The target is a type II toxin-antitoxin system RelE/ParE family toxin from Leucothrix.

Target sequence: MEVRFTTPALTDLEELRSYLSTRSPSGLANVIRDIEATVKEIPGSINKGLRTPRDDVWEKISPKYQYRIPYYVRENIVYVLRVYHPRREPLNYEDIVNLT

Starting binder sequence: MSEDEKDAVKFFELLQEYVEEAKGDKKKIGELLEKAKKEYKKLKKKAKKNGDKEAEKMLDANYTLFKWIMNGIANQ

Structure prediction before any mutation:
């Protein structure tokens, strides 16, 4: 099953990349791998994640860095709508930076 | 930072140049994907031979992120 990132999700990824690439290249790698593993589990997974106010939209949360990944599936394509981190405190950045 | 990790950082910088090229001319996406694939395989093979797990992880993540962004540009 193909995965596509919508424009808002691409903007989120570009912002994540921009923020972490200069602060922690290794931390960026860890975050991307966490997101990738989460996205790759969407096809064929019994557990769709959290319900959202829209019936056809579900949300996965990446287990290590807690990125929220709302998505829907149409015609055998997974559409990732956002890749964002809840407004939580410096703890997430400290975890990412500590990989250096 | 190992030499292979430094190469992974330079690879990331190269991929960002490719992303900007693709945004300016979507017809280049296929060519840029092939160029990135060749470079990724070369660097990955070297890092794997050297046993540098961190460099391999960085290369994989950089390449994955690049492919997501390029696919997104192609579909806009």
């Amino acid at each position: 099953m193909e995965v596509r990132f919508t424009t808002p999700a691409l903007t989120d990824l570009e912002e994540l990349r921009s923020y972490l690439s200069t602060r922690s290249p290794s931390g960026l790698a860890n975050v991307i791998r966490d997101i990738e593993a989460t996205v790759k589990e969407i096809p064929g997974s019994i557990n769709k994640g959290l319900r959202t106010p829209r019936d056809d939209v579900w949300e996965k949360i990446s287990p290590k860095y807690q990125y929220r990944i709302p998505y829907y599936v149409r015609e055998n394509i997974v559409y990732v709508l956002r890749v964002y981190h809840p407004r939580r405190e410096p703890l997430n950045y400290e975890d990412i930076v500590n990989l250096t | 930072m190992s030499e292979d990790e430094k190469d992974a950082v330079k690879f990331f910088e190269l991929l960002q140049e490719y992303v900007e090229e693709a945004k300016g001319d979507k017809k280049k996406i296929g060519e840029l994907l092939e160029k990135a694939k060749k470079e990724y395989k070369k660097l990955k093979k070297k890092a794997k031979k050297n046993g540098d797990k961190e460099a391999e992880k960085m290369l994989d993540a950089n390449y994955t992120l690049f492919k997501w962004i390029m696919n997104g540009i192609a579909n806009q």

All structures and binding outcomes here come from prediction, not measurement.

## Variant 1

With Q16H + E54F + K57E + N75H, computed binding goes down sharply. On binder helix 3, F54 and E57 give up hydrogen bonds to the target's S26 and N30, although E57 forms a salt bridge with its R33. H16, on helix 1, gains a hydrogen bond to target R17, and H75 still rests against target R4. No single substitution can be blamed, and the starting design stays.

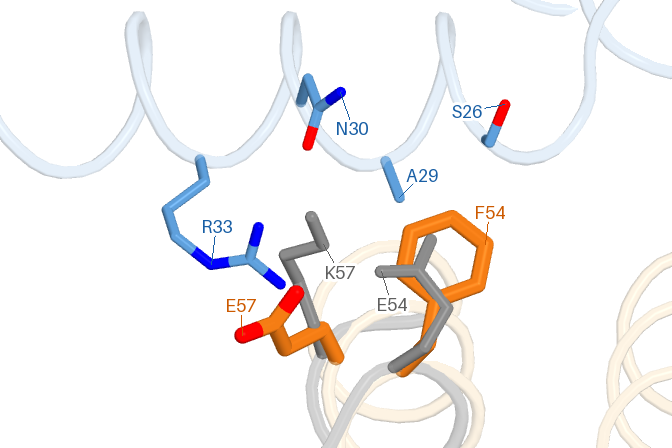
K57E and E54F near target S26, N30 and R33, with old side chains gray, new ones orange and target residues blue. Each close-up shows one of several predicted models, with close polar atoms joined by dashes; the text counts only contacts that most of the models share.

## Variant 2

L65N alone sends computed binding steeply down. The leucine, midway along helix 3, lies against the target's L13, R17 and I32. Asparagine hydrogen-bonds to R17 but loses L13, and binder T64 slips off I32. A polar amide is probably a poor replacement for leucine on this largely hydrophobic patch.

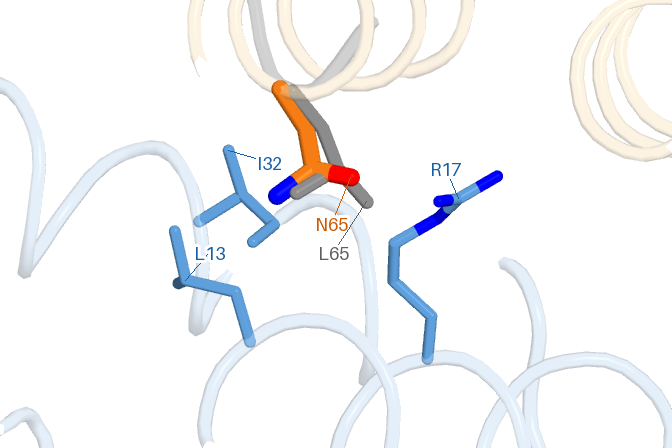
L65N with target L13, R17 and I32.

## Variant 3

Computed binding goes down with Q76I. The binder's C-terminal glutamine hydrogen-bonds to target T7, whereas isoleucine can only lean against it. That suggests the threonine prefers a polar partner.

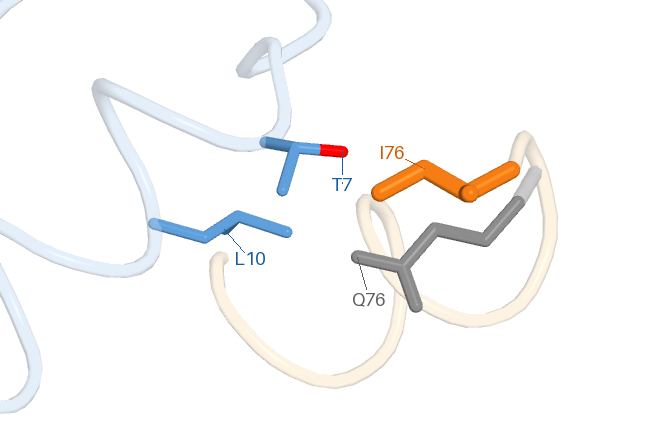
Q76I beside target T7 and L10.

## Variant 4

T64R brings a large drop in computed binding. The threonine touches target I32 and hydrogen-bonds to target E36. Arginine makes a salt bridge with E36 but leaves I32, and the binder's E54 and K57 lose their contacts further along helix 3. The charge pair apparently cannot make up for the disturbed fit.

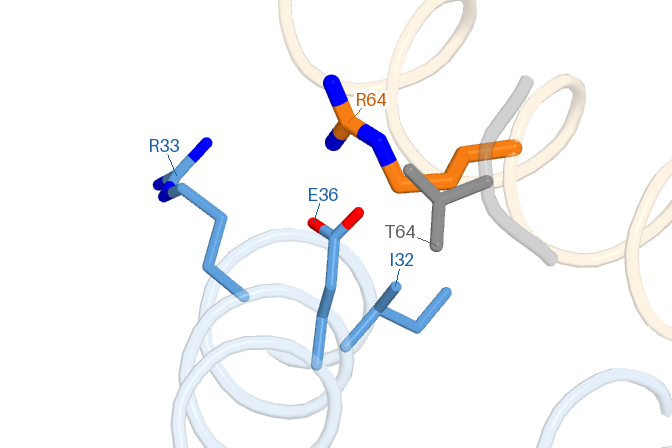
T64R among target I32, R33 and E36.

## Variant 5

With I73G, computed binding falls a long way. The isoleucine, near the end of helix 3, only grazes target L10, as does the glycine, so the contacts don't explain the loss. Glycine may destabilize the helix here.

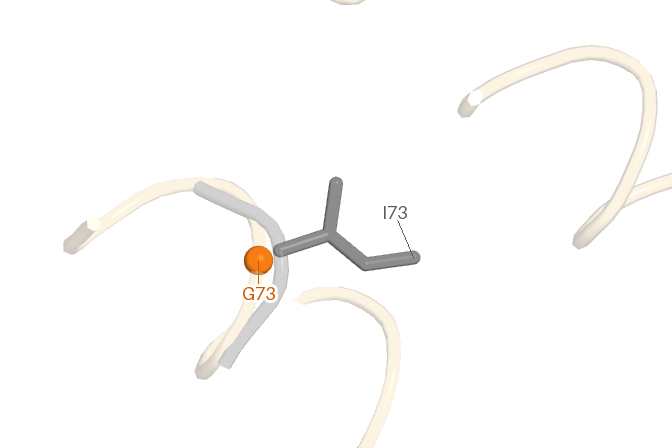
I73G, with no target residue near enough to draw.

## Variant 6

F12Y + K57E + L65F + I69S takes computed binding far down. F65 keeps the leucine's partners, but Y12 loses the target's S21 and L28, E57 leaves its N30 and R33, and S69 no longer lies against its E14. The salt bridge from binder K23 to that glutamate also goes. The damage is too dispersed to assign to one substitution.

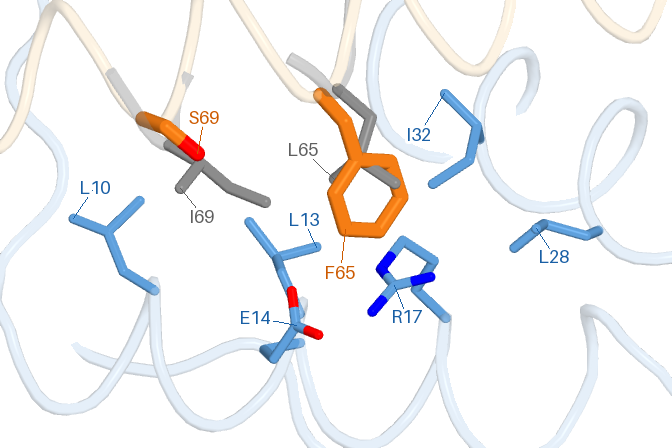
L65F and I69S facing target L10, L13, E14, R17 and I32.

## Variant 7

Computed binding goes down heavily with A61M. The alanine on helix 3 sits against the target's A29 and I32. Methionine also reaches target L28, but binder K57 loses its hold on target N30 and R33. The helices probably approach too closely here to take a long side chain.

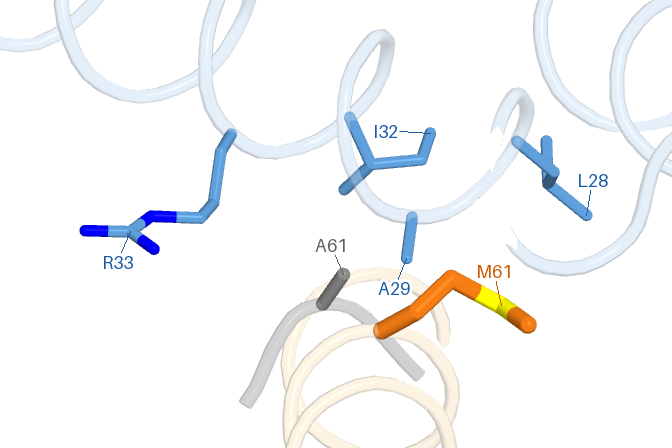
A61M against target L28, A29, I32 and R33.

## Variant 8

E54D + K57Y + I69L + I73R leaves computed binding about level. The shorter D54 no longer reaches target S26, while Y57 lies across the target's A29, N30 and R33 and preserves the hydrogen bond to N30. L69 stays against target E14, and R73 adds a salt bridge to it. Gains and losses may cancel, and the starting design remains the best design so far.

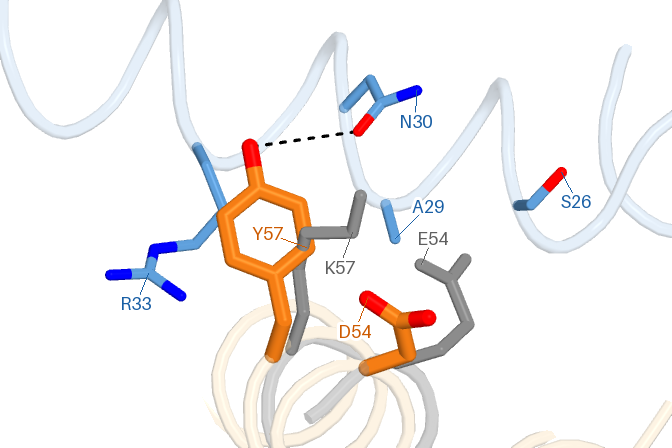
K57Y and E54D near target S26, A29, N30 and R33.

## Variant 9

G72Y lowers computed binding. The glycine, late in helix 3, just brushes the target's F5 and L10. Tyrosine covers L10 and hydrogen-bonds to target T7, but binder Q76 loses its own bond to T7, and binder K23 and I69 part from target E14. The ring seems to make its contacts at the expense of existing ones.

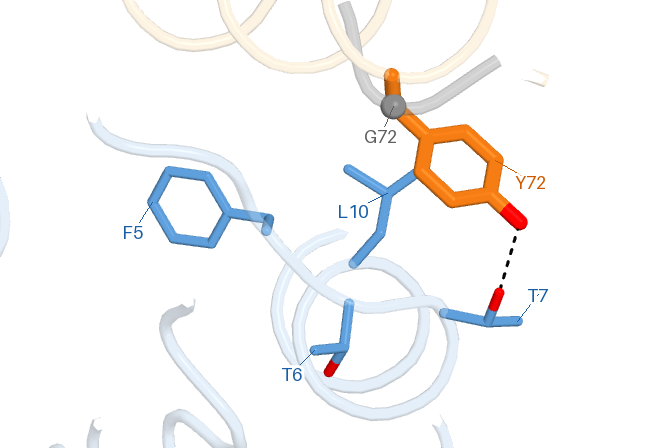
G72Y beside target F5, T7 and L10.

## Variant 10

For G72M, computed binding goes down sharply. Methionine settles against target L10 with no other contact clearly changing. The contacts alone don't account for this, though crowding is plausible.

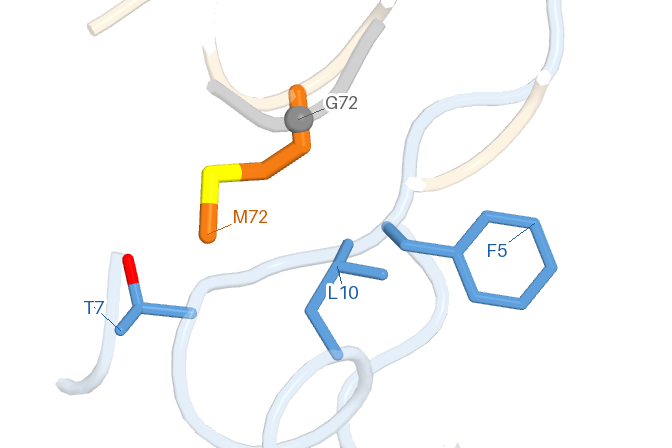
G72M near target F5, T7 and L10.

## Variant 11

G72S reduces computed binding. Serine hydrogen-bonds to the backbone of target F5 and touches target L10, while binder I69 shifts from target E14 to L10. Even a small side chain may alter how this end of the helix sits.

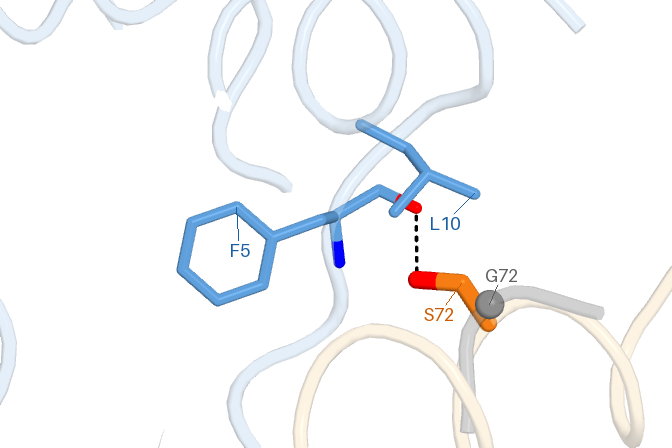
G72S with target F5 and L10.

## Variant 12

Computed binding goes up with N62G. Neither residue at this helix 3 position makes a steady contact with the target, so the effect is presumably indirect. Binder F12 moves from target R17 and S21 to P25, binder Q16 hydrogen-bonds to R17, and binder E54 releases target S26. Binder E20 also nears the like-charged target E14. These shifts don't clearly explain the gain, but N62G is carried forward as the best design so far.

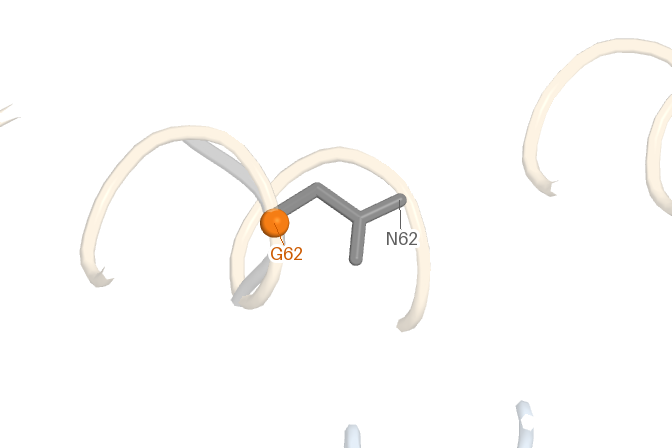
N62G, with no target residue within drawing range.

## Variant 13

Adding K23R + M58I + A61V + Q76I drives computed binding far down. R23 keeps the salt bridge to target E14, and I58 meets the target's P25 and S26. The bulkier V61 spreads onto its L28 and R33, I76 cannot hydrogen-bond to its T7, and binder T64 loses the bond to its E36. The earlier single substitutions make positions 61 and 76 the likely suspects.

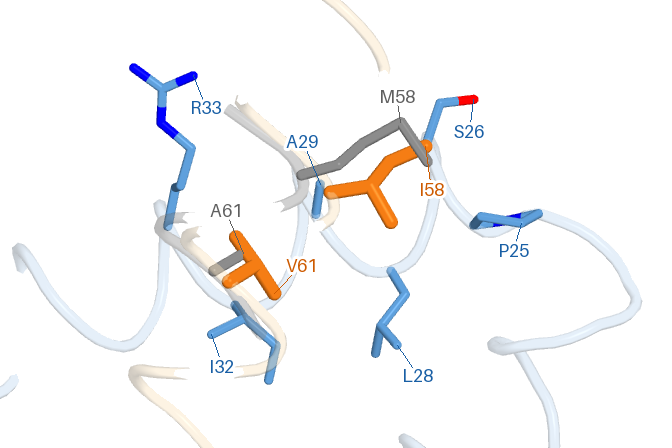
A61V and M58I along target P25, S26, L28, A29, I32 and R33.

## Variant 14

Y63L makes little difference to computed binding. Neither side chain at this helix 3 position engages the target, although binder W68 picks up target I32. The substitution is not kept.

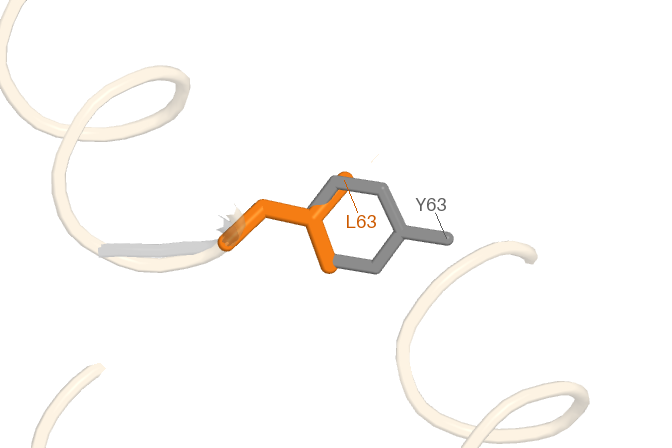
Y63L, with no target residue close enough to show.

## Variant 15

Computed binding holds about steady with G24K + M58I + W68I + I69F, so none is retained. The binder's tryptophan spans target F5, L13, I35 and E36, of which isoleucine keeps only F5. F69 extends over the target's L10, L13 and E14, perhaps compensating with hydrophobic surface of its own. K24 makes no steady contact, and I58 only skims the target.

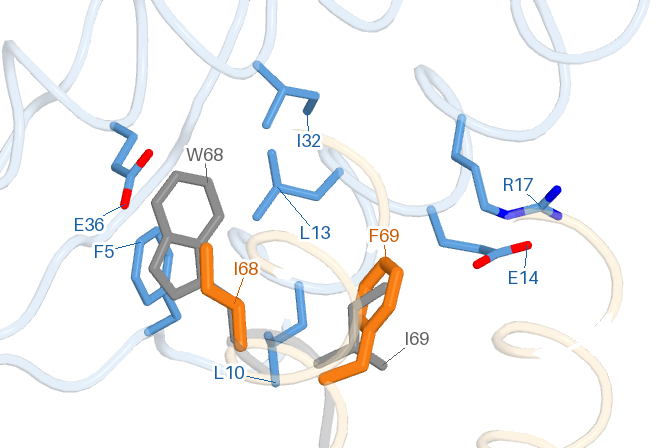
W68I and I69F over target F5, L10, L13, E14, I32 and E36.

## Variant 16

With D25E + K67R + M70A + I73R, computed binding is essentially unchanged. Binder positions 25, 67 and 70 stay clear of the target. R73 lies against target L10 and forms a salt bridge with target E14, while binder K23 loses its own. One charge partner seems simply to replace another, and the N62G design stays ahead of any change.

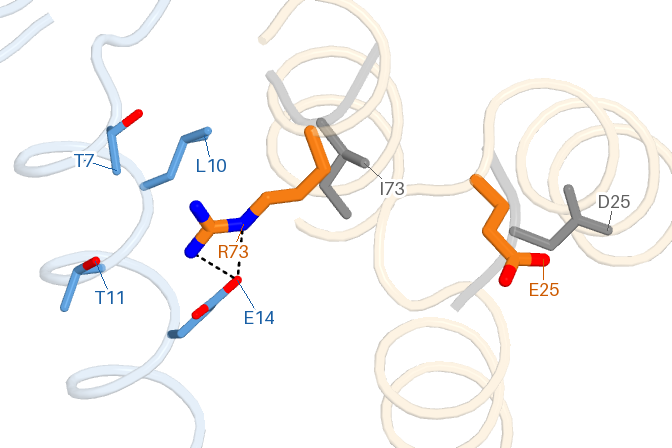
I73R and D25E, with target T7, L10, T11 and E14.

## Variant 17

F12K + K57R + L65N + Q76M sends computed binding sharply down. The complex cannot be placed reliably, so no new contacts can be read. Polar residues replace the binder's hydrophobic contacts with target P25 and the L13/I32 patch, and methionine replaces the hydrogen-bond partner of target T7. L65N was costly alone and probably contributes.

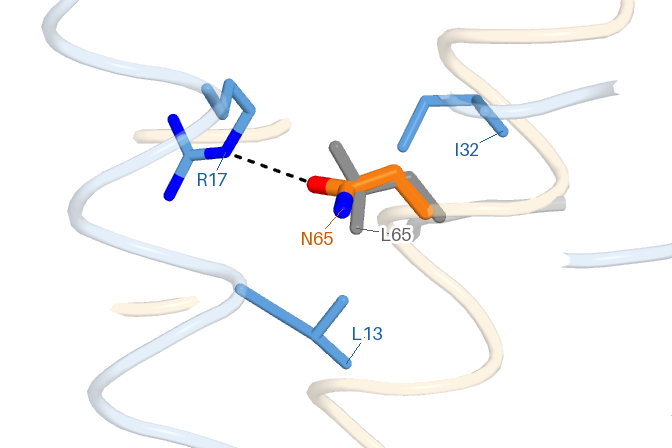
L65N near target L13, R17 and I32.

## Variant 18

A steep fall in computed binding follows G72L. Leucine presses on target L10, while binder L65 loses target I32 and binder F12 leaves target P25. Every replacement tried at 72 does worse than glycine, though not in order of size, which suggests the helix sits best with no side chain here.

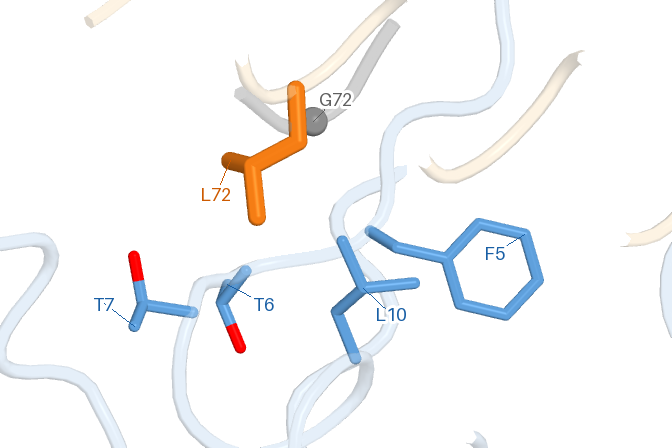
G72L beside target F5, T7 and L10.

## Variant 19

With F12I + M58I + T64I + I69L, computed binding goes up. I64 gives up the hydrogen bond to target E36 but lies against both E36 and I32, and L69 adds target L10 to its contact with E14. I58 settles on target P25 as I12 moves from there to target R17. Binder W68 also gains target I32, and binder Q16 hydrogen-bonds to E14. Fuller hydrophobic packing is a plausible cause, but no substitution was tested alone, and all are kept.

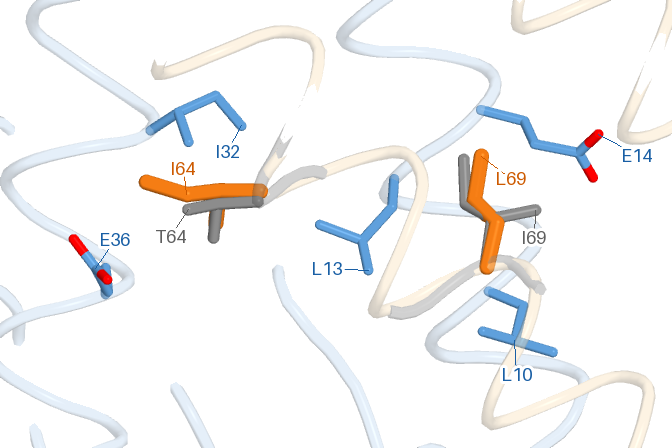
T64I and I69L against target L10, L13, E14, I32 and E36.

## What this target wants

The best design overall is variant 19, carrying F12I + M58I + N62G + T64I + I69L. Its interface is modelled with confidence, and it is predicted to bind better than the starting design.

Final binder sequence: MSEDEKDAVKFIELLQEYVEEAKGDKKKIGELLEKAKKEYKKLKKKAKKNGDKEAEKILDAGYILFKWLMNGIANQ

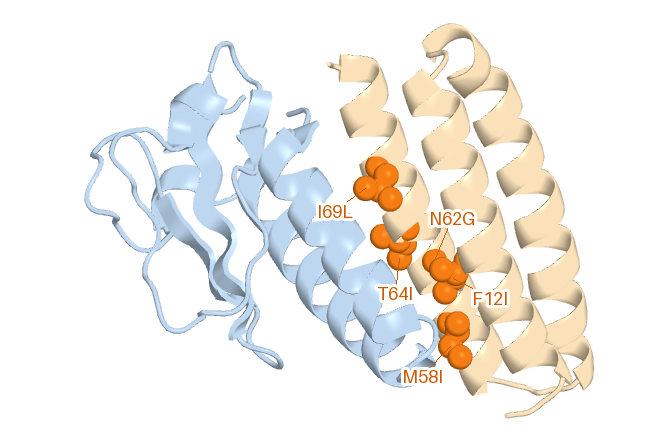
The whole final complex, with the target pale blue, the binder pale orange and side chains that differ from the start as orange spheres.

The predictions favor a hydrophobic face on binder helix 3, with I64, L65, W68 and L69 covering the target's F5, L10, L13, I32 and I35. Leucine at 65 has the most direct support, while the tryptophan could be replaced without clear loss in a variant that also enlarged position 69. Small residues are favored where the helix runs close to the target: alanine at 61 against A29 and I32, and glycine at 72 by F5 and L10. Glycine also helps at 62, for unclear reasons.

Around this core, the best model places binder V9 and I58 on target P25, and binder I12 on target R17. Polar residues line the rim, with binder Q16 reaching target E14 and R17, K23 pairing with E14, E54 with S26 and Q76 with T7.

The predictions argue against asparagine at binder position 65, arginine at 64, added bulk at 61, a side chain at 72, glycine at 73 and isoleucine at 76. New hydrogen bonds and salt bridges are not expected to help when they cost the close hydrophobic fit.